# Comparing nanobody mutants against a Paenibacillus DUF2533 protein

The target, a DUF2533 domain-containing protein from Paenibacillus: MNVHEAITNHTRKQNAHLERFLELENEREAAIEEAIALCIAGEPFSVDAINAATDRINRHARNGISPTRVHVTPDMVREAARKKLK

The starting nanobody: EVQLVESGGGLVQPGGSLRLSCAASGFIFSISTMSWVRQAPGKGLEWVATISGLRGYTDYVDSVKGRFTISRDNAKKSLYLQMNSLRAEDTAVYYCAKILYFTNTIYSRGQGTLVTVSS

Backbone model:
Amino acid sequence: MNVHEAITNHTRKQNAHLERFLELENEREAAIEEAIALCIAGEPFSVDAINAATDRINRHARNGISPTRVHVTPDMVREAARKKLK
Amino acid sequence: EVQLVESGGGLVQPGGSLRLSCAASGFIFSISTMSWVRQAPGKGLEWVATISGLRGYTDYVDSVKGRFTISRDNAKKSLYLQMNSLRAEDTAVYYCAKILYFTNTIYSRGQGTLVTVSS
Repeated sequence: MNVHEAITNHTRKQNAHLERFLELENEREAAIEEAIALCIAGEPFSVDAINAATDRINRHARNGISPTRVHVTPDMVREAARKKLK
Repeated sequence: EVQLVESGGGLVQPGGSLRLSCAASGFIFSISTMSWVRQAPGKGLEWVATISGLRGYTDYVDSVKGRFTISRDNAKKSLYLQMNSLRAEDTAVYYCAKILYFTNTIYSRGQGTLVTVSS
């Protein structure tokens, strides 16, 4: 493999890694939004989908250069929902 | 898919006013923290103003306090920036930004609208 091919392959691999990270981040953000909306409505909610997505983001970060995200607790969702109600 | 579309930029003389608008779709606008950020020619991205979700708490960078007003219309899913007493240093591309939940990090922004303040 010549130097040009190596550089091109590295750039393509890094772009694919970041595209996958963005998909995972979108999934996590949507799950957070749903949990907050349920909490505001007074309905049962769970952070399981949020943190499954958080775990996927963090595992993905082991395989390349991309951000990690913190786990979300039920209290964080309640606090965000409570701020919206006042 | 988050979509943010800015409008209202243009050429204005110092001391003038402009009102920027941002149309939002693809997320629950009413609970999202929104910001205006700007990028002057050859400079990095600068935070301008933030407004929280339903409660509408606002904050501004010091250089625009008293001149700029951020506002939102949750029913129209729209974000606004009223810019008064414009100065040459306000010249920039202005971006509407959705902030990542539980952080102050930009999650998504639009393509921007150019504001030029020049004699």

The site is mostly helical. One stretch of the target, from E25 to I40, mixes glutamates with aliphatic side chains. Another runs from hydrophobic V72 and M76 to the positively charged end at K84, L85 and K86. Below, residues belong to the binder unless marked as the target's. All structures and binding outcomes here come from computation, not measurement.

## G to Q at position 53, Y to K at position 101

This mutant is a far poorer predicted binder than the start, which remains the current lead. In CDR3, Y101 lies against target E29, I32, E33 and I36 and hydrogen-bonds to both glutamates, while G53 only grazes target K84. Lysine probably cannot replace the ring's packing, but the mutant has no reliable pose, and either replacement could be responsible.

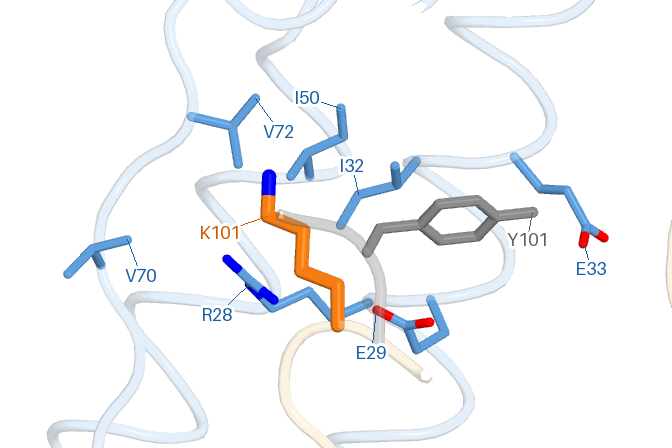
Y to K at position 101 on the earlier pose, old side chain gray, new orange, and target residues including E29, I32 and E33 blue. The close-ups each come from a single predicted structure, whose polar contacts are dashed; some don't hold up in repeat predictions, and the text doesn't count them.

## K to N at position 98, Y to T at position 107

Predicted affinity decreases sharply. K98 forms a salt bridge with target E29, and Y107 covers target E25, N26 and E29. The mutant cannot be placed with confidence, plausibly because a charge and a ring leave the same acidic patch together.

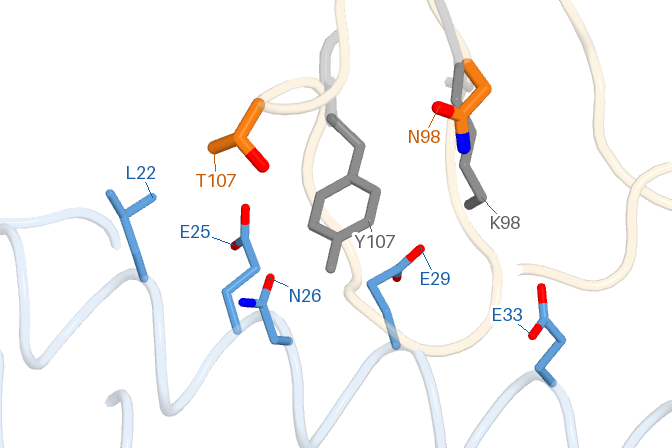
K to N at position 98 and Y to T at position 107 on the earlier pose, near target E25, N26 and E29.

## F to P at position 27, R to N at position 55

The pair is inferior by the score. F27 only brushes target E33, whereas R55 rests on target K86 and hydrogen-bonds to its backbone. Asparagine lacks arginine's reach and charge, and proline may distort CDR1, but no dependable pose emerges to distinguish these explanations.

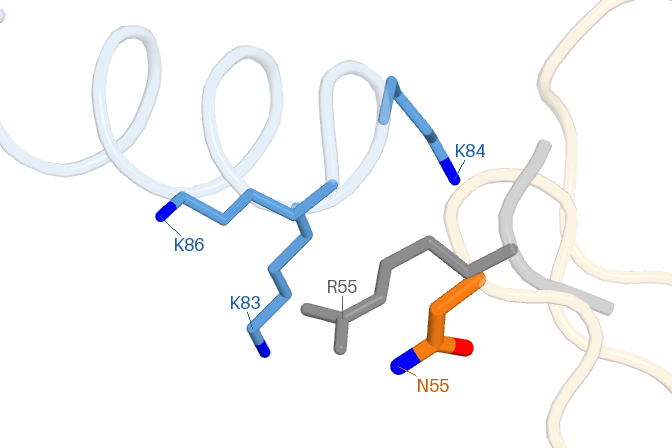
R to N at position 55 on the earlier pose, near target K83, K84 and K86.

## Y to H at position 57, Y to F at position 107

A large predicted gain makes this mutant the current lead. In CDR2, Y57 has no consistent target contact, but H57 hydrogen-bonds to the backbone of target K86. F107 keeps the packing against target E25, N26 and E29 while giving up the hydrogen bond to target N26. The hydroxyl therefore seems dispensable, although neither replacement can be credited alone.

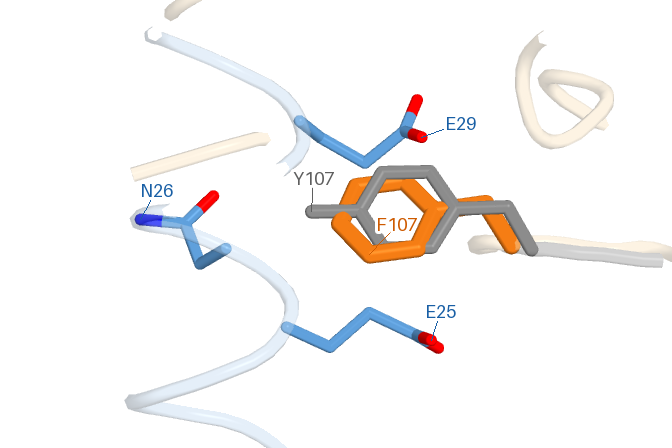
Y to F at position 107, beside target E25, N26 and E29.

## I to H at position 28, Y to R at position 101

Together these are predicted to be severely damaging. I28 meets target E33 through packing and a backbone hydrogen bond, and Y101 contacts that same glutamate. Arginine might seem suited to acidic neighbours, but it is probably a poor partner for target I32 and I36. The mutant's placement is uncertain, and H28 may contribute.

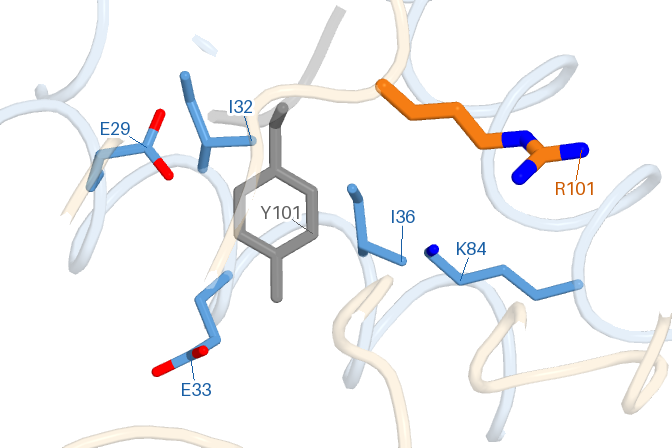
Y to R at position 101 on the earlier pose, near target I32, E33 and I36.

## F to Y at position 102

This single replacement brings a large predicted loss. F102 sits against target I32, V72 and M76, all hydrophobic. With tyrosine there is no trustworthy pose, possibly because the hydroxyl would have to shed water without finding a hydrogen-bond partner.

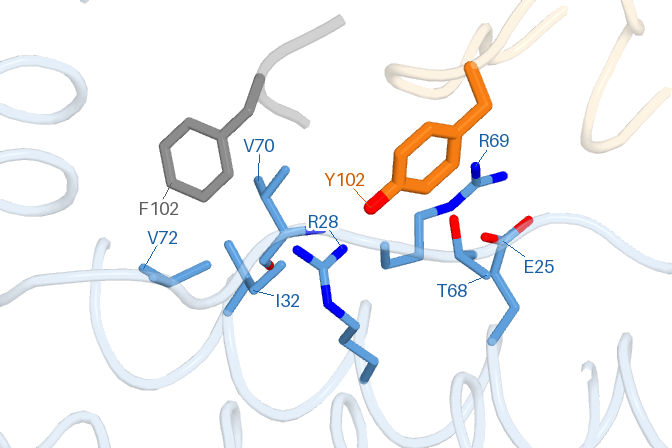
F to Y at position 102 on the earlier pose, near target I32, V70 and V72.

## T to G at position 105

Predicted affinity increases, and G105 joins the current lead. Neither residue touches the target consistently, so direct contacts do not explain the result. Nearby, F102 gains contact with target A80 while Y101 stops packing against target E29, suggesting that glycine lets CDR3 settle differently.

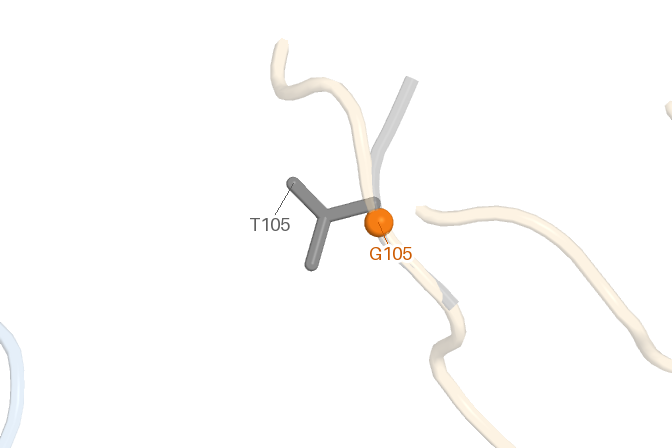
T to G at position 105, with no target residue near enough to draw.

## L to I at position 54, L to G at position 100

This mutant is superior by the score, and both replacements carry forward. I54 keeps leucine's contacts with target I40 and K84 and adds target L85. G100 gives up packing against target E25 and E29, barely reaching the latter.

Elsewhere, Y101 packs against target E29 again, I31 loses packing with target I36 and K84, and R55 loses its hydrogen bond to target K86. A better aliphatic fit at 54, a freer CDR3, or both may outweigh those losses.

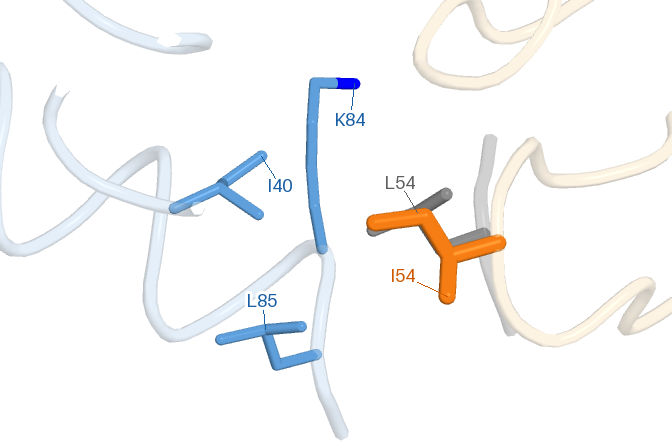
L to I at position 54, beside target I40, K84 and L85.

## I to V at position 31

Valine makes a much poorer predicted binder. In the current lead, I31 reaches from CDR1 to target A37 and I40. V31 keeps the backbone hydrogen bond to target K84 but loses that packing. One carbon smaller, it apparently falls short of the hydrophobic surface.

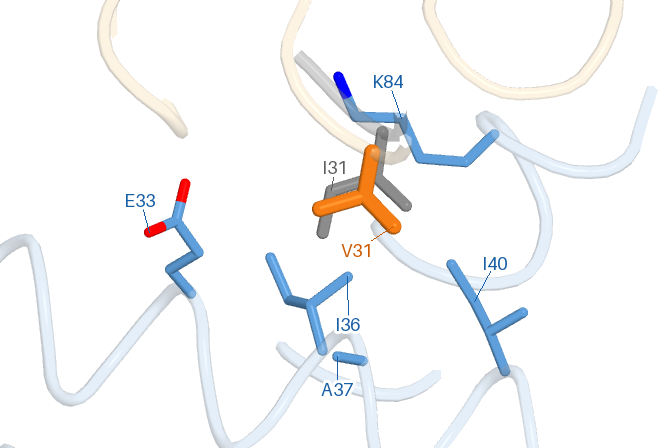
I to V at position 31, near target A37, I40 and K84.

## I to L at position 54, R to K at position 55

The pair is predicted to be tolerated, with little change, so the current lead stays. L54 retains target I40 and K84 but loses target L85. K55 still lies along target L85 and K86, without arginine's hydrogen bond to the former's backbone. Preserving aliphatic bulk and positive charge seems sufficient here.

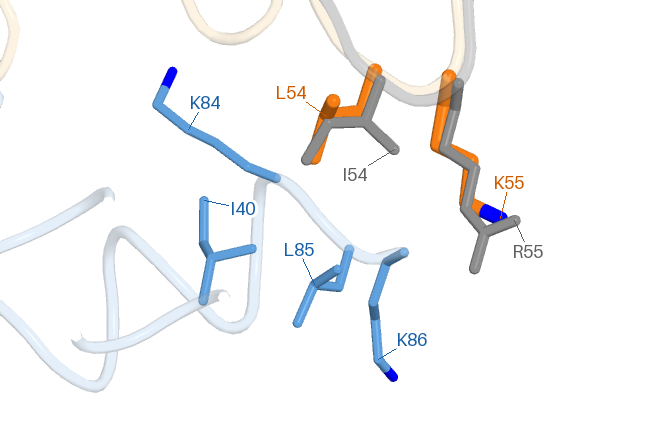
I to L at position 54 and R to K at position 55, beside target I40, K84, L85 and K86.

## I to T at position 28, F to Y at position 107

The result is a predicted loss. T28 keeps isoleucine's contacts and adds a hydrogen bond to target E33. Y107 restores the bond to target N26 but no longer packs against target E25. Extra hydrogen bonds need not help, since polar groups also bond well with water, though the cost cannot be assigned to either position.

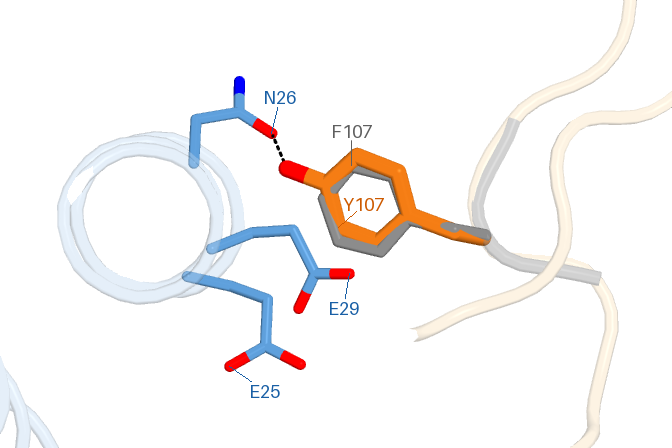
F to Y at position 107, beside target E25, N26 and E29.

## I to L at position 28

Predicted affinity is essentially unchanged, and I28 stays. Leucine preserves the packing and backbone hydrogen bond with target E33, so the branching pattern appears unimportant. Elsewhere, F102 picks up target V77 while I31 loses target A37.

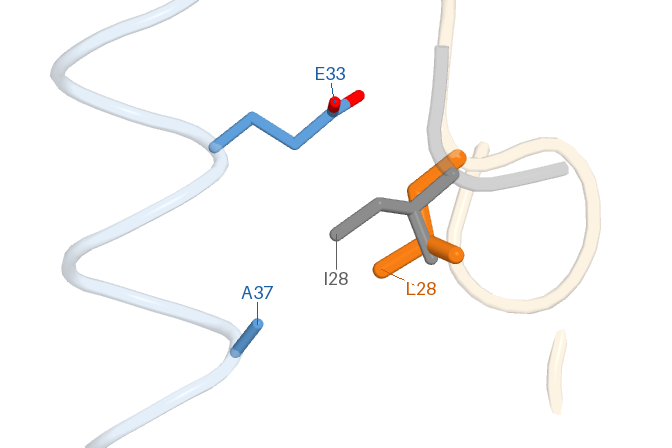
I to L at position 28, near target E33 and A37.

## R to E at position 55

The charge reversal is predicted to be strongly damaging. E55 still touches target L85 and K86, but the hydrogen bond to the target backbone disappears. I31 also loses target A37, while T33 gains a hydrogen bond to target K84.

Lysine lacks that backbone bond too and is tolerated, which points toward charge. Yet the nearby target lysines might be expected to welcome glutamate, so these contacts leave the result unexplained.

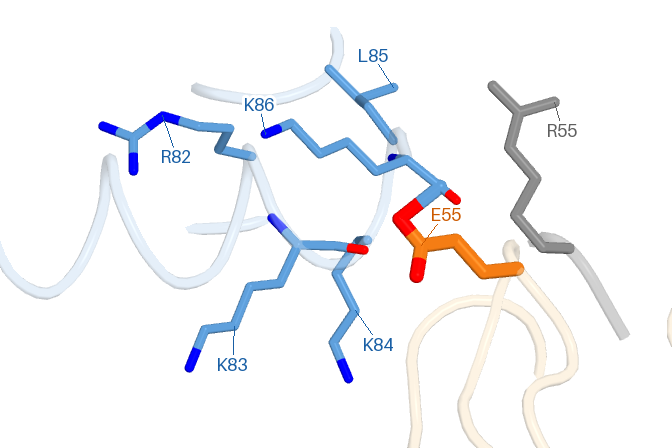
R to E at position 55, near target K84, L85 and K86.

## F to L at position 102

By the score, this mutant is about level with the current lead, which keeps F102. Leucine holds on to target I32 and V72 but not target M76 and A80, and I31 loses target A37. Set beside the tyrosine result, this suggests that a nonpolar side chain matters more here than a ring.

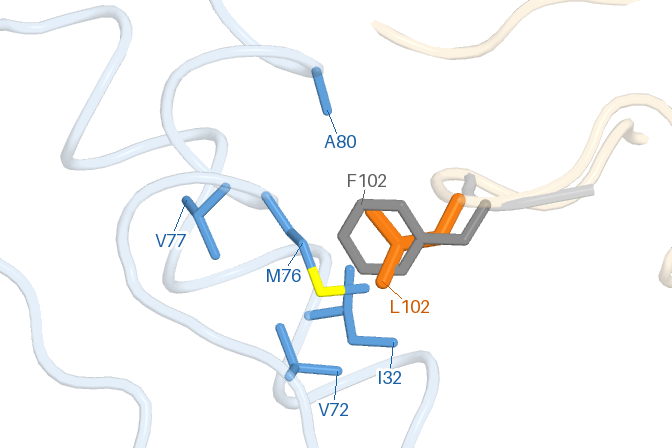
F to L at position 102, near target I32, V72, M76 and A80.

## K to H at position 98

Predicted affinity decreases greatly. The replacement removes the lysine that pairs with target E29, and no convincing pose remains. Histidine is shorter and mostly uncharged at neutral pH, so it probably cannot sustain the salt bridge.

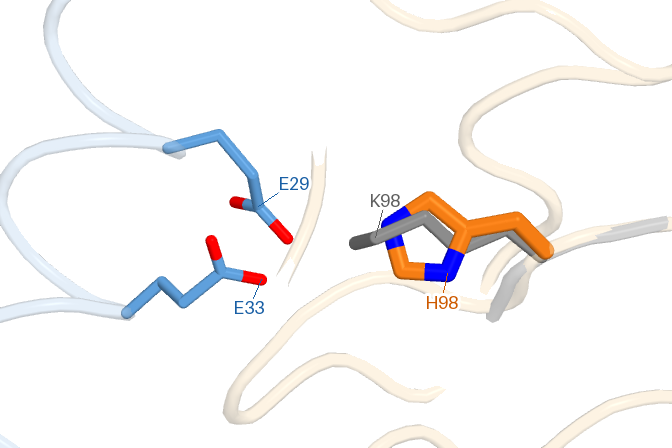
K to H at position 98 on the earlier pose, near target E29 and E33.

## I to Y at position 54

Tyrosine is far inferior by the score. It keeps contact with target K84 and L85 but loses target I40, even as I31 regains target I36 and R55 bonds to the backbone of target K86. Both isoleucine and leucine reach target I40, so the larger ring may fit this spot poorly.

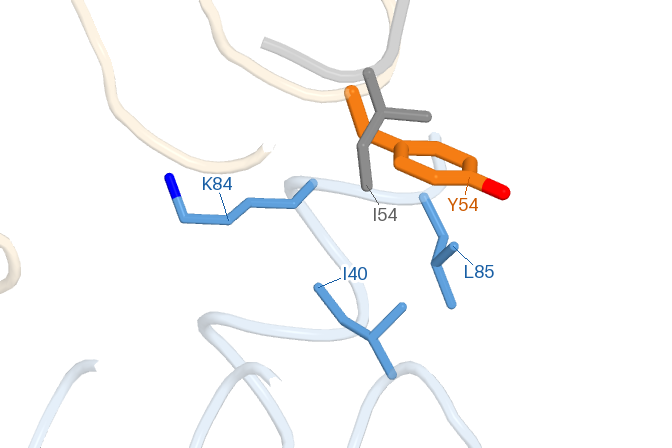
I to Y at position 54, near target I40, K84 and L85.

## The final design and what the target favors

The best design overall carries I54, H57, G100, G105 and F107. It is a far better predicted binder than the start, with a confidently modelled interface.

Its sequence: EVQLVESGGGLVQPGGSLRLSCAASGFIFSISTMSWVRQAPGKGLEWVATISGIRGHTDYVDSVKGRFTISRDNAKKSLYLQMNSLRAEDTAVYYCAKIGYFTNGIFSRGQGTLVTVSS

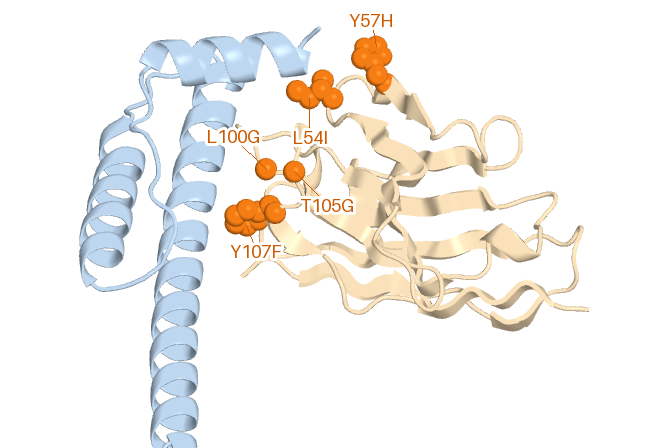
The final complex, with the target pale blue, the binder pale orange and side chains that differ from the start as orange spheres.

In CDR3, the predictions favor K98 opposite target E29, Y101 across target I32, E33 and I36, and nonpolar F or L at 102 against target I32 and V72. They also favor glycine at 105. F107 over target E25 and N26 looks favorable, as do G100 and CDR2's H57, though each is tested only alongside another replacement.

In CDR1 and CDR2, they favor I or L at 28, isoleucine's full reach at 31, I or L at 54 against target I40, and R or K at 55.

They disfavor V31, Y54, E55, H98 and Y102 individually, and both double mutants that put a positive charge at 101. Overall, they favor keeping the salt bridge and the hydrophobic fit over adding polar groups to side chains that already pack well.